Q: The target is an Lrp/AsnC family transcriptional regulator from an Archaeoglobi archaeon.

Target sequence: MVEMLDDVDRTILKMLLENSRVPYTRIAEKVGMSEPAIKKRVEKLVKGGIIESFTIEVDPWKLGKSLIALVFINASPGKHRAVAETISKIEEVTEVNIVTGQFDMMAKIVCENPRHFEKTIQKIGSIPEVLKTESFVVIEHLEGNRFMGL

Starting binder: SLLAEKRAEARASEDGSTEVTPAQFREVFDELSDAGLMYFRFIQDKEKGRISITLRPFDSKEEARAFLRSR

A model of the two together, with the target as the first chain:
Amino acid sequence: MVEMLDDVDRTILKMLLENSRVPYTRIAEKVGMSEPAIKKRVEKLVKGGIIESFTIEVDPWKLGKSLIALVFINASPGKHRAVAETISKIEEVTEVNIVTGQFDMMAKIVCENPRHFEKTIQKIGSIPEVLKTESFVVIEHLEGNRFMGL
Amino acid sequence: SLLAEKRAEARASEDGSTEVTPAQFREVFDELSDAGLMYFRFIQDKEKGRISITLRPFDSKEEARAFLRSR
């Protein structure tokens, strides 16, 4: 028994990445399997953690949240993970990455306006182990390839 | 307007951006029709007790793209 992804699993992932509302019957037809068999495969991919979640993409501009910034952060030595976890719980923060290089981590924040941005930076800066932040505005977003070579 | 003033200052500078206070940052942003029409760099350095903000407003997204390609 192969414990890795097979071609059926890859097709399931590819079709769901393109449209998560695709009916399992259409996947079943594509790969020549039954709908219940596809359902079991998806359940295994979820339980095994290959599928992390089912969610939606929402346009922040249509929510009135037009100030998106990447915040690079330096924190006290030995405190990087604890700081990143604290930052990840801030409402405006949509992503945190602990990185290599001159900064210790990057947080993506989504704000309504400059006052909201300043308040959010103040929240991050109020964390005692945060030493410095440097923020860059996102001027344009381009959607990348989500298939990851499937 | 402050937006027009800061745009001119930024265009005249060697690095293409100009420094502002937090109050000026908010005022320039309030005058813009689109947040994507401004490059900015916002630094908070707690060890030095300092906030440093530089920005460059653009007239169009085409100008913004050209600016970014030249950097």

A: All structures and binding changes here are computed predictions, not experimental observations.

Q: The binder's Phe29, in helix 2, rests against the target's Leu67 and Pro114. Is predicted binding preserved, improved or reduced following F29L?

A: Reduced. The mutant cannot be placed reliably on the target. Leucine is hydrophobic too, but probably covers this patch less well than a broad ring.

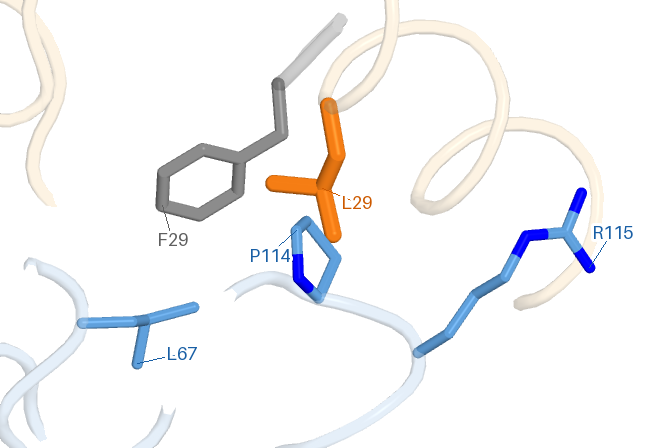
F29L overlaid on the earlier pose near Leu67, Pro114 and Arg115, with the old side chain gray, the new one orange and target residues blue. These views use one predicted model apiece and draw its polar contacts as dashes; the text counts only contacts that most of the models share.

Q: The binder's Phe40, in strand 2, contacts the target's Leu67, Phe117 and Val137, while its loop residue Phe58 grazes Ile139. Is F40H with F58G predicted to improve on the baseline, the best design so far?

A: No, a large step backward, with no dependable pose. Polar histidine may suit that greasy patch poorly, and glycine may loosen the loop, but their effects cannot be separated.

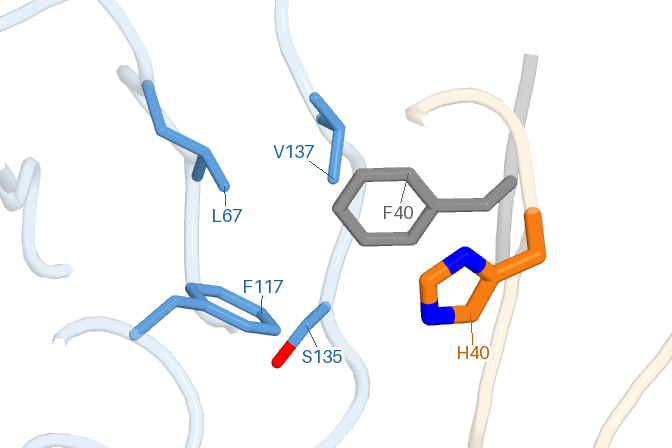
F40H beside the target's Leu67, Phe117 and Val137.

Q: In binder helix 3, Ala64 brushes the target's Ile139 and Leu68 leans on it. Is A64L with L68M predicted to be deleterious?

A: No, it is neutral. Both new side chains meet Ile139, and the binder's Asp45 reaches the target's Lys132. Extra hydrophobic bulk here apparently adds little, so the baseline stays.

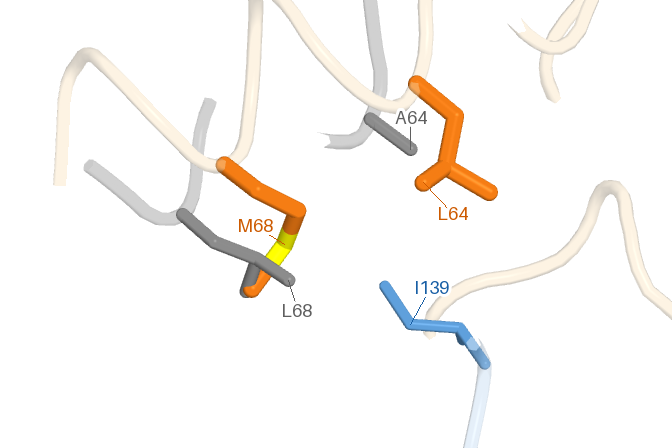
A64L and L68M around the target's Ile139.

Q: Arg26, in binder helix 2, forms a salt bridge with the target's Glu118 and lies against the like-charged Arg115. Is R26K likely to strengthen binding?

A: No, it probably weakens it, and the pose becomes uncertain. Lysine keeps the charge, so arginine's reach or forked tip may matter in this arrangement.

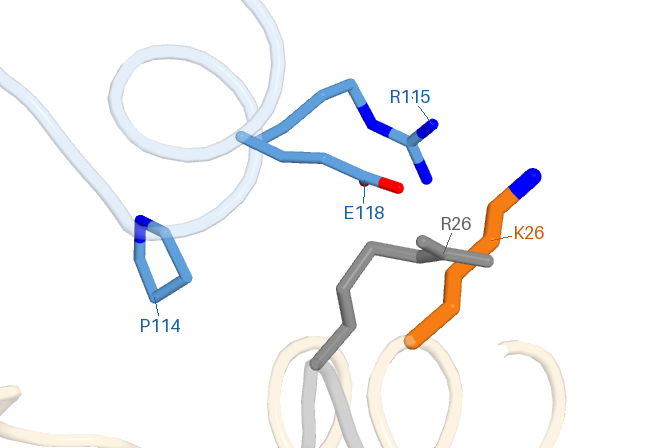
R26K near the target's Pro114, Arg115 and Glu118.

Q: In binder strand 2, Phe40 sits against the target's Leu67, Phe117 and Val137, and Asp45 skims Leu131 and Lys132. What happens to predicted binding following F40P and D45A?

A: It is greatly reduced, and no credible pose emerges. Proline removes the ring and a backbone NH, plausibly distorting the strand, though D45A may contribute.

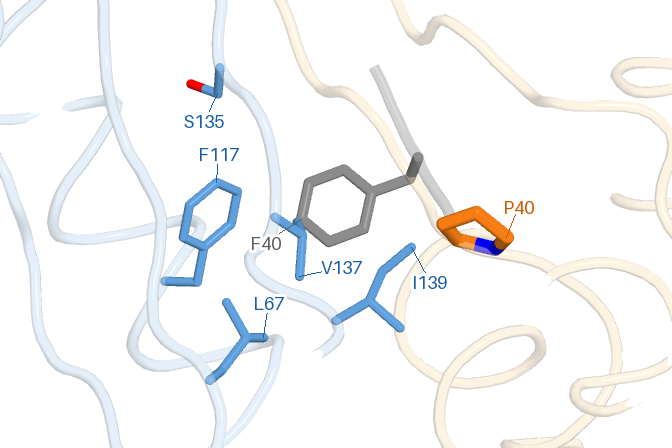
F40P near the target's Leu67, Phe117, Ser135 and Val137.

Q: The binder's strand residue Phe42 touches the target's Phe117 and pairs backbones with Ser135, while its loop residue Glu47 grazes Leu131. Is F42L with E47Q a predicted improvement?

A: No, roughly equal, so neither is kept. Both positions retain their contacts, suggesting leucine can substitute here. The binder's Ala35 gains the target's Ser66, but its Phe25 loses Phe117 and its Gln44 loses a hydrogen bond to Ile121.

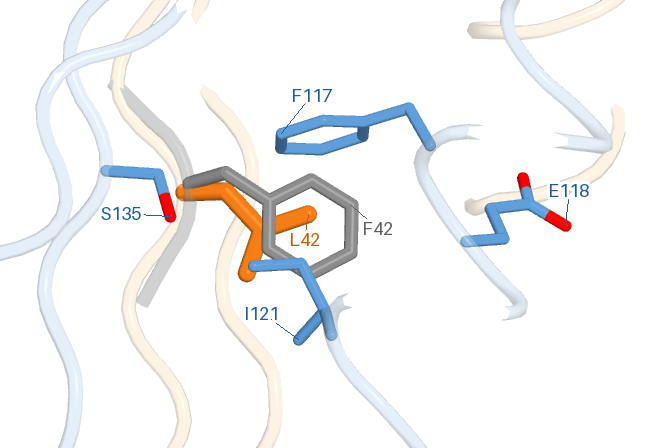
F42L beside the target's Phe117, Ile121 and Ser135.

Q: Phe25, in binder helix 2, leans on the target's Phe117, and Ile43, in strand 2, on Glu134. Is F25Y with I43M deleterious in the model?

A: No, it is neutral, and the baseline stands. Tyr25 only brushes the target, while Met43 spans its Lys132 and Glu134. The binder's Tyr39 gains Ile139, and Gln44 again loses its bond to Ile121. Gains and losses may cancel.

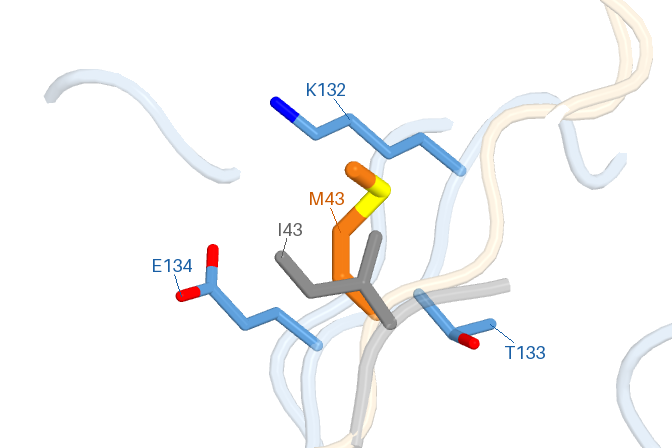
I43M alongside the target's Lys132, Thr133 and Glu134.

Q: Together, the binder's Phe25 and Phe29 cover the target's Phe117, Leu67 and Pro114. Is F25L with F29V likely to strengthen binding?

A: No, it probably weakens it, leaving no trustworthy pose. Shrinking Phe29 alone is already unfavorable, so F25L need not be responsible.

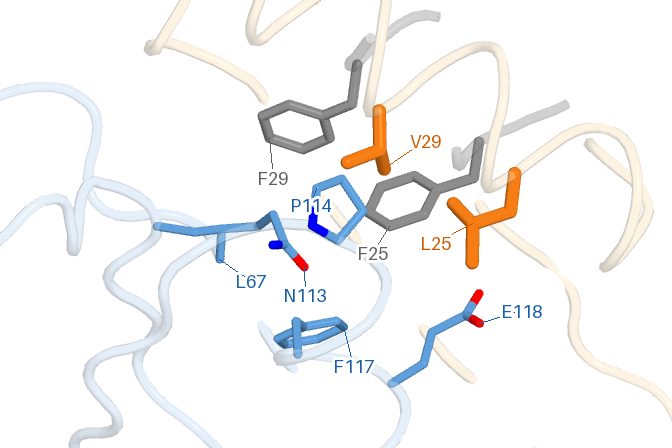
F25L and F29V overlaid on the earlier pose near the target's Leu67, Pro114 and Phe117.

Q: The binder's Phe25 still contacts the target's Phe117. Is predicted binding preserved, improved or reduced following F25S?

A: Improved, making this the baseline. Ser25 hydrogen-bonds to the target's Glu118, which loses its salt bridge with the binder's Arg26. The binder's Phe29 trades Leu67 for Phe117 and Glu118, and its Leu32 reaches Pro114. A small polar residue seems to let the helix settle differently.

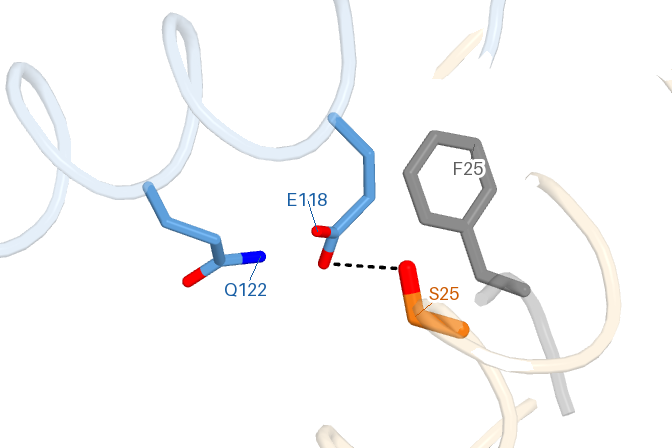
F25S near the target's Glu118 and Gln122, with the old binder overlaid on the new pose.

Q: The binder's Arg26 now only grazes the target's Glu118. Is R26K a predicted improvement on this baseline?

A: No, roughly equal, and it is not kept. Lysine also grazes Glu118, although Ser25 loses its hydrogen bond. The same edit probably costs less now because there is no salt bridge left to disturb.

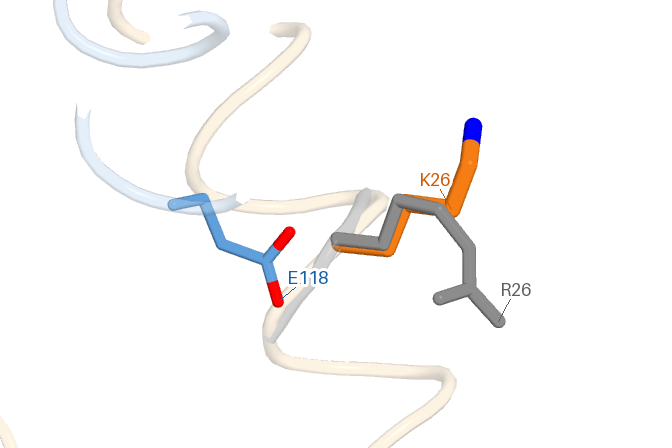
R26K near the target's Glu118.

Q: The binder's Phe29 lies against the target's Pro114, Phe117 and Glu118, and its Ile43 against Glu134. Is F29K with I43V predicted to be deleterious?

A: Yes, severely, with no reliable placement. Putting a charge against proline and phenylalanine is a plausible cause, though I43V is not tested alone.

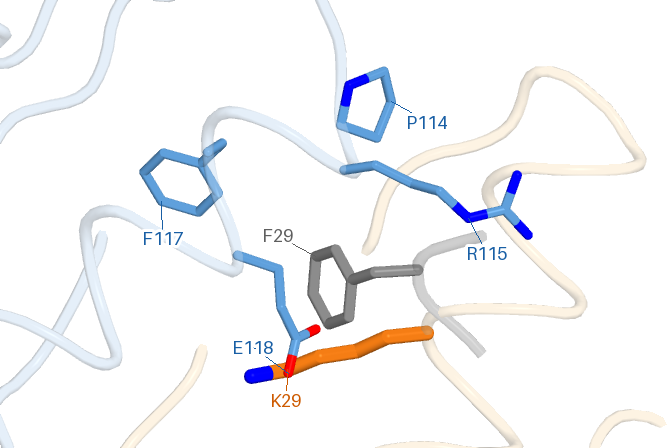
F29K facing the target's Pro114, Phe117 and Glu118.

Q: Leu37, in a binder loop, makes glancing contact with the target's Pro114. Is L37V likely to strengthen binding?

A: Yes, likely, and it is carried forward. Valine touches Pro114 just as lightly, while the binder's distant Asp45 gains Lys132. The contacts offer no clear explanation.

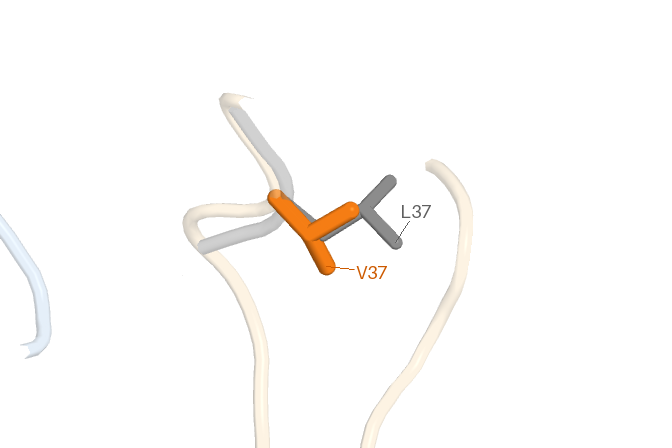
L37V, with no target residue close enough to be drawn.

Q: The binder's loop residue Ser60 has no steady target contact, and Lys61, in helix 3, hydrogen-bonds to the backbone of the target's Ile139. How does predicted binding respond to S60T with K61R?

A: It improves, and both join the baseline. Thr60 makes no steady contact either, and Arg61 merely brushes the target's Trp61 and Ile139. The binder's Glu47 settles against Leu131, while its Gln44 loses a hydrogen bond to Thr133. These shifts do not readily explain the gain.

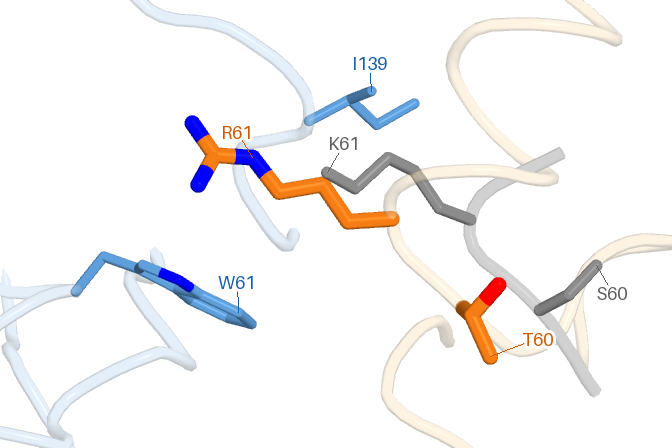
S60T and K61R with the target's Trp61 and Ile139, the old binder overlaid on the new pose.

Q: Leu32, in binder helix 2, touches the target's Pro114, and Gln44, in strand 2, pairs backbones with Thr133. Is L32M with Q44L a predicted improvement?

A: Yes, an improvement, and both are kept. Met32 stays on Pro114, while Leu44 preserves the pairing and adds contact with the target's Ile121. The binder's Ser25 bond to Glu118, which comes and goes, returns, and its Ser33 and Phe40 leave Pro114. Leucine against isoleucine is a sensible hydrophobic match, but either edit could be responsible.

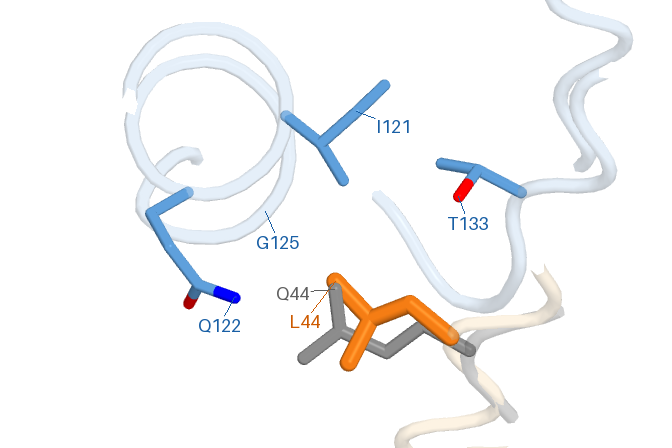
Q44L near the target's Ile121, Gln122 and Thr133.

Q: In binder strand 2, Arg41 lies on the target's Phe136, and Phe42 contacts Phe117 and Ile121 while pairing with Ser135. Is R41E with F42Y predicted to be deleterious?

A: No, it is advantageous, and becomes the baseline. Glu41 still lies on Phe136 despite the reversed charge. Tyr42 keeps the old contacts and adds a hydrogen bond to the target's Gln122. That hydroxyl may help, though its share is not isolated.

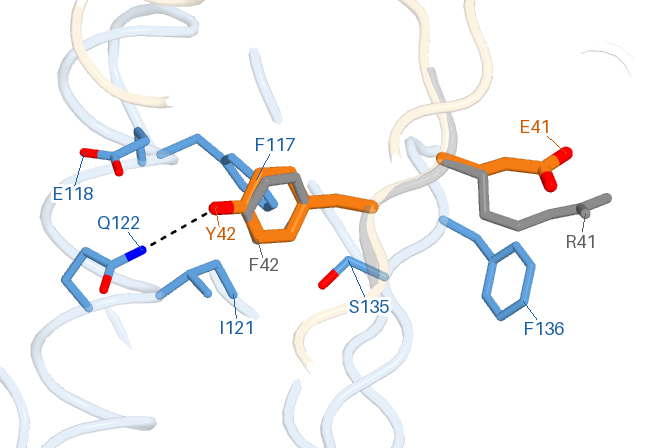
R41E and F42Y among the target's Phe117, Ile121, Gln122 and Phe136.

Q: The binder's Tyr42 engages the target's Phe117, Ile121, Gln122 and Ser135, and its Asp45 touches Lys132. Is Y42D with D45E likely to strengthen binding?

A: No, it probably weakens it greatly. Asp42 keeps Phe117 and the backbone pairing but loses Ile121 and Gln122, and the binder's Leu44 also leaves Ile121. New salt bridges, from its Glu45 to Lys132 and its Arg65 to Glu140, do not compensate. A short, charged side chain on a hydrophobic patch is the likely problem.

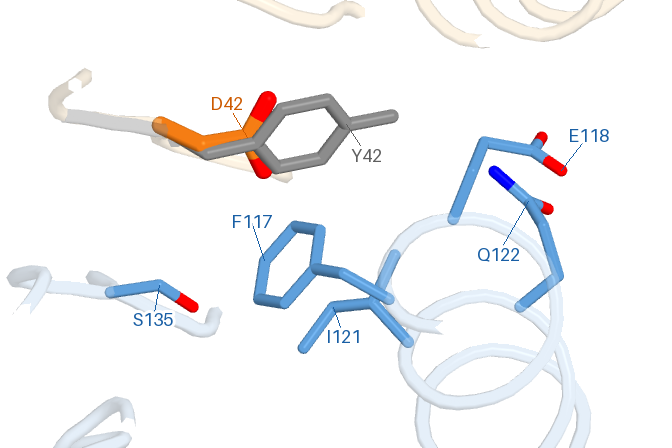
Y42D near the target's Phe117, Ile121, Gln122 and Ser135.

Q: Which design comes out best overall?

A: The one carrying F25S, L32M, L37V, R41E, F42Y, Q44L, S60T and K61R. Its predicted binding is far better than the starting design's, and its interface is modelled with confidence.

Final binder: SLLAEKRAEARASEDGSTEVTPAQSREVFDEMSDAGVMYFEYILDKEKGRISITLRPFDTREEARAFLRSR

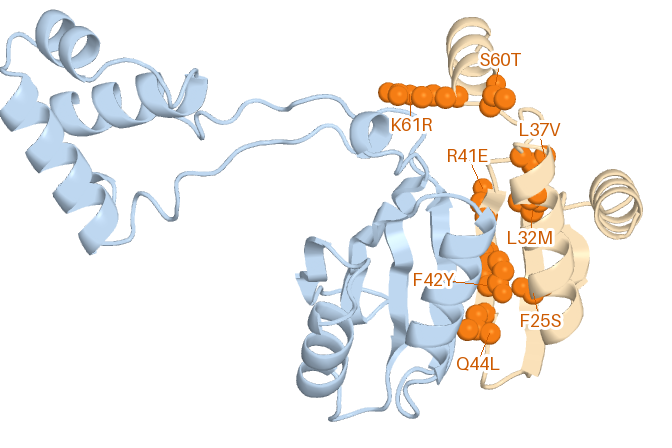
The final complex, with the target pale blue, the binder pale orange and side chains that differ from the start as orange spheres.

Q: What does this target want from a binder?

A: The predictions favor a strand and adjoining loop that pair backbones with the target's Leu131, Thr133 and Ser135, through binder positions 46, 44 and 42. Hydrophobic side chains line that strand: Phe40 against the target's Leu67, Phe117 and Val137, Leu44 against Ile121, and Tyr42 against Phe117 and Ile121, with its hydroxyl reaching Gln122. The binder's Lys46 hydrogen-bonds to the backbone of a target loop.

In binder helix 2, they favor an aromatic ring at 29, over the target's Pro114 and Phe117, and a small polar residue at 25, near Glu118. The binder's Asp30 and Asp34 form salt bridges with Arg115, though neither is varied. Helix 3 covers the target's Ile139, where more bulk brings no evident gain.

The predictions argue against shrinking Phe29 and, less directly because those edits come in pairs, against charge at 29 or 42 and histidine or proline at 40. Added salt bridges appear a poor trade for lost hydrophobic contact.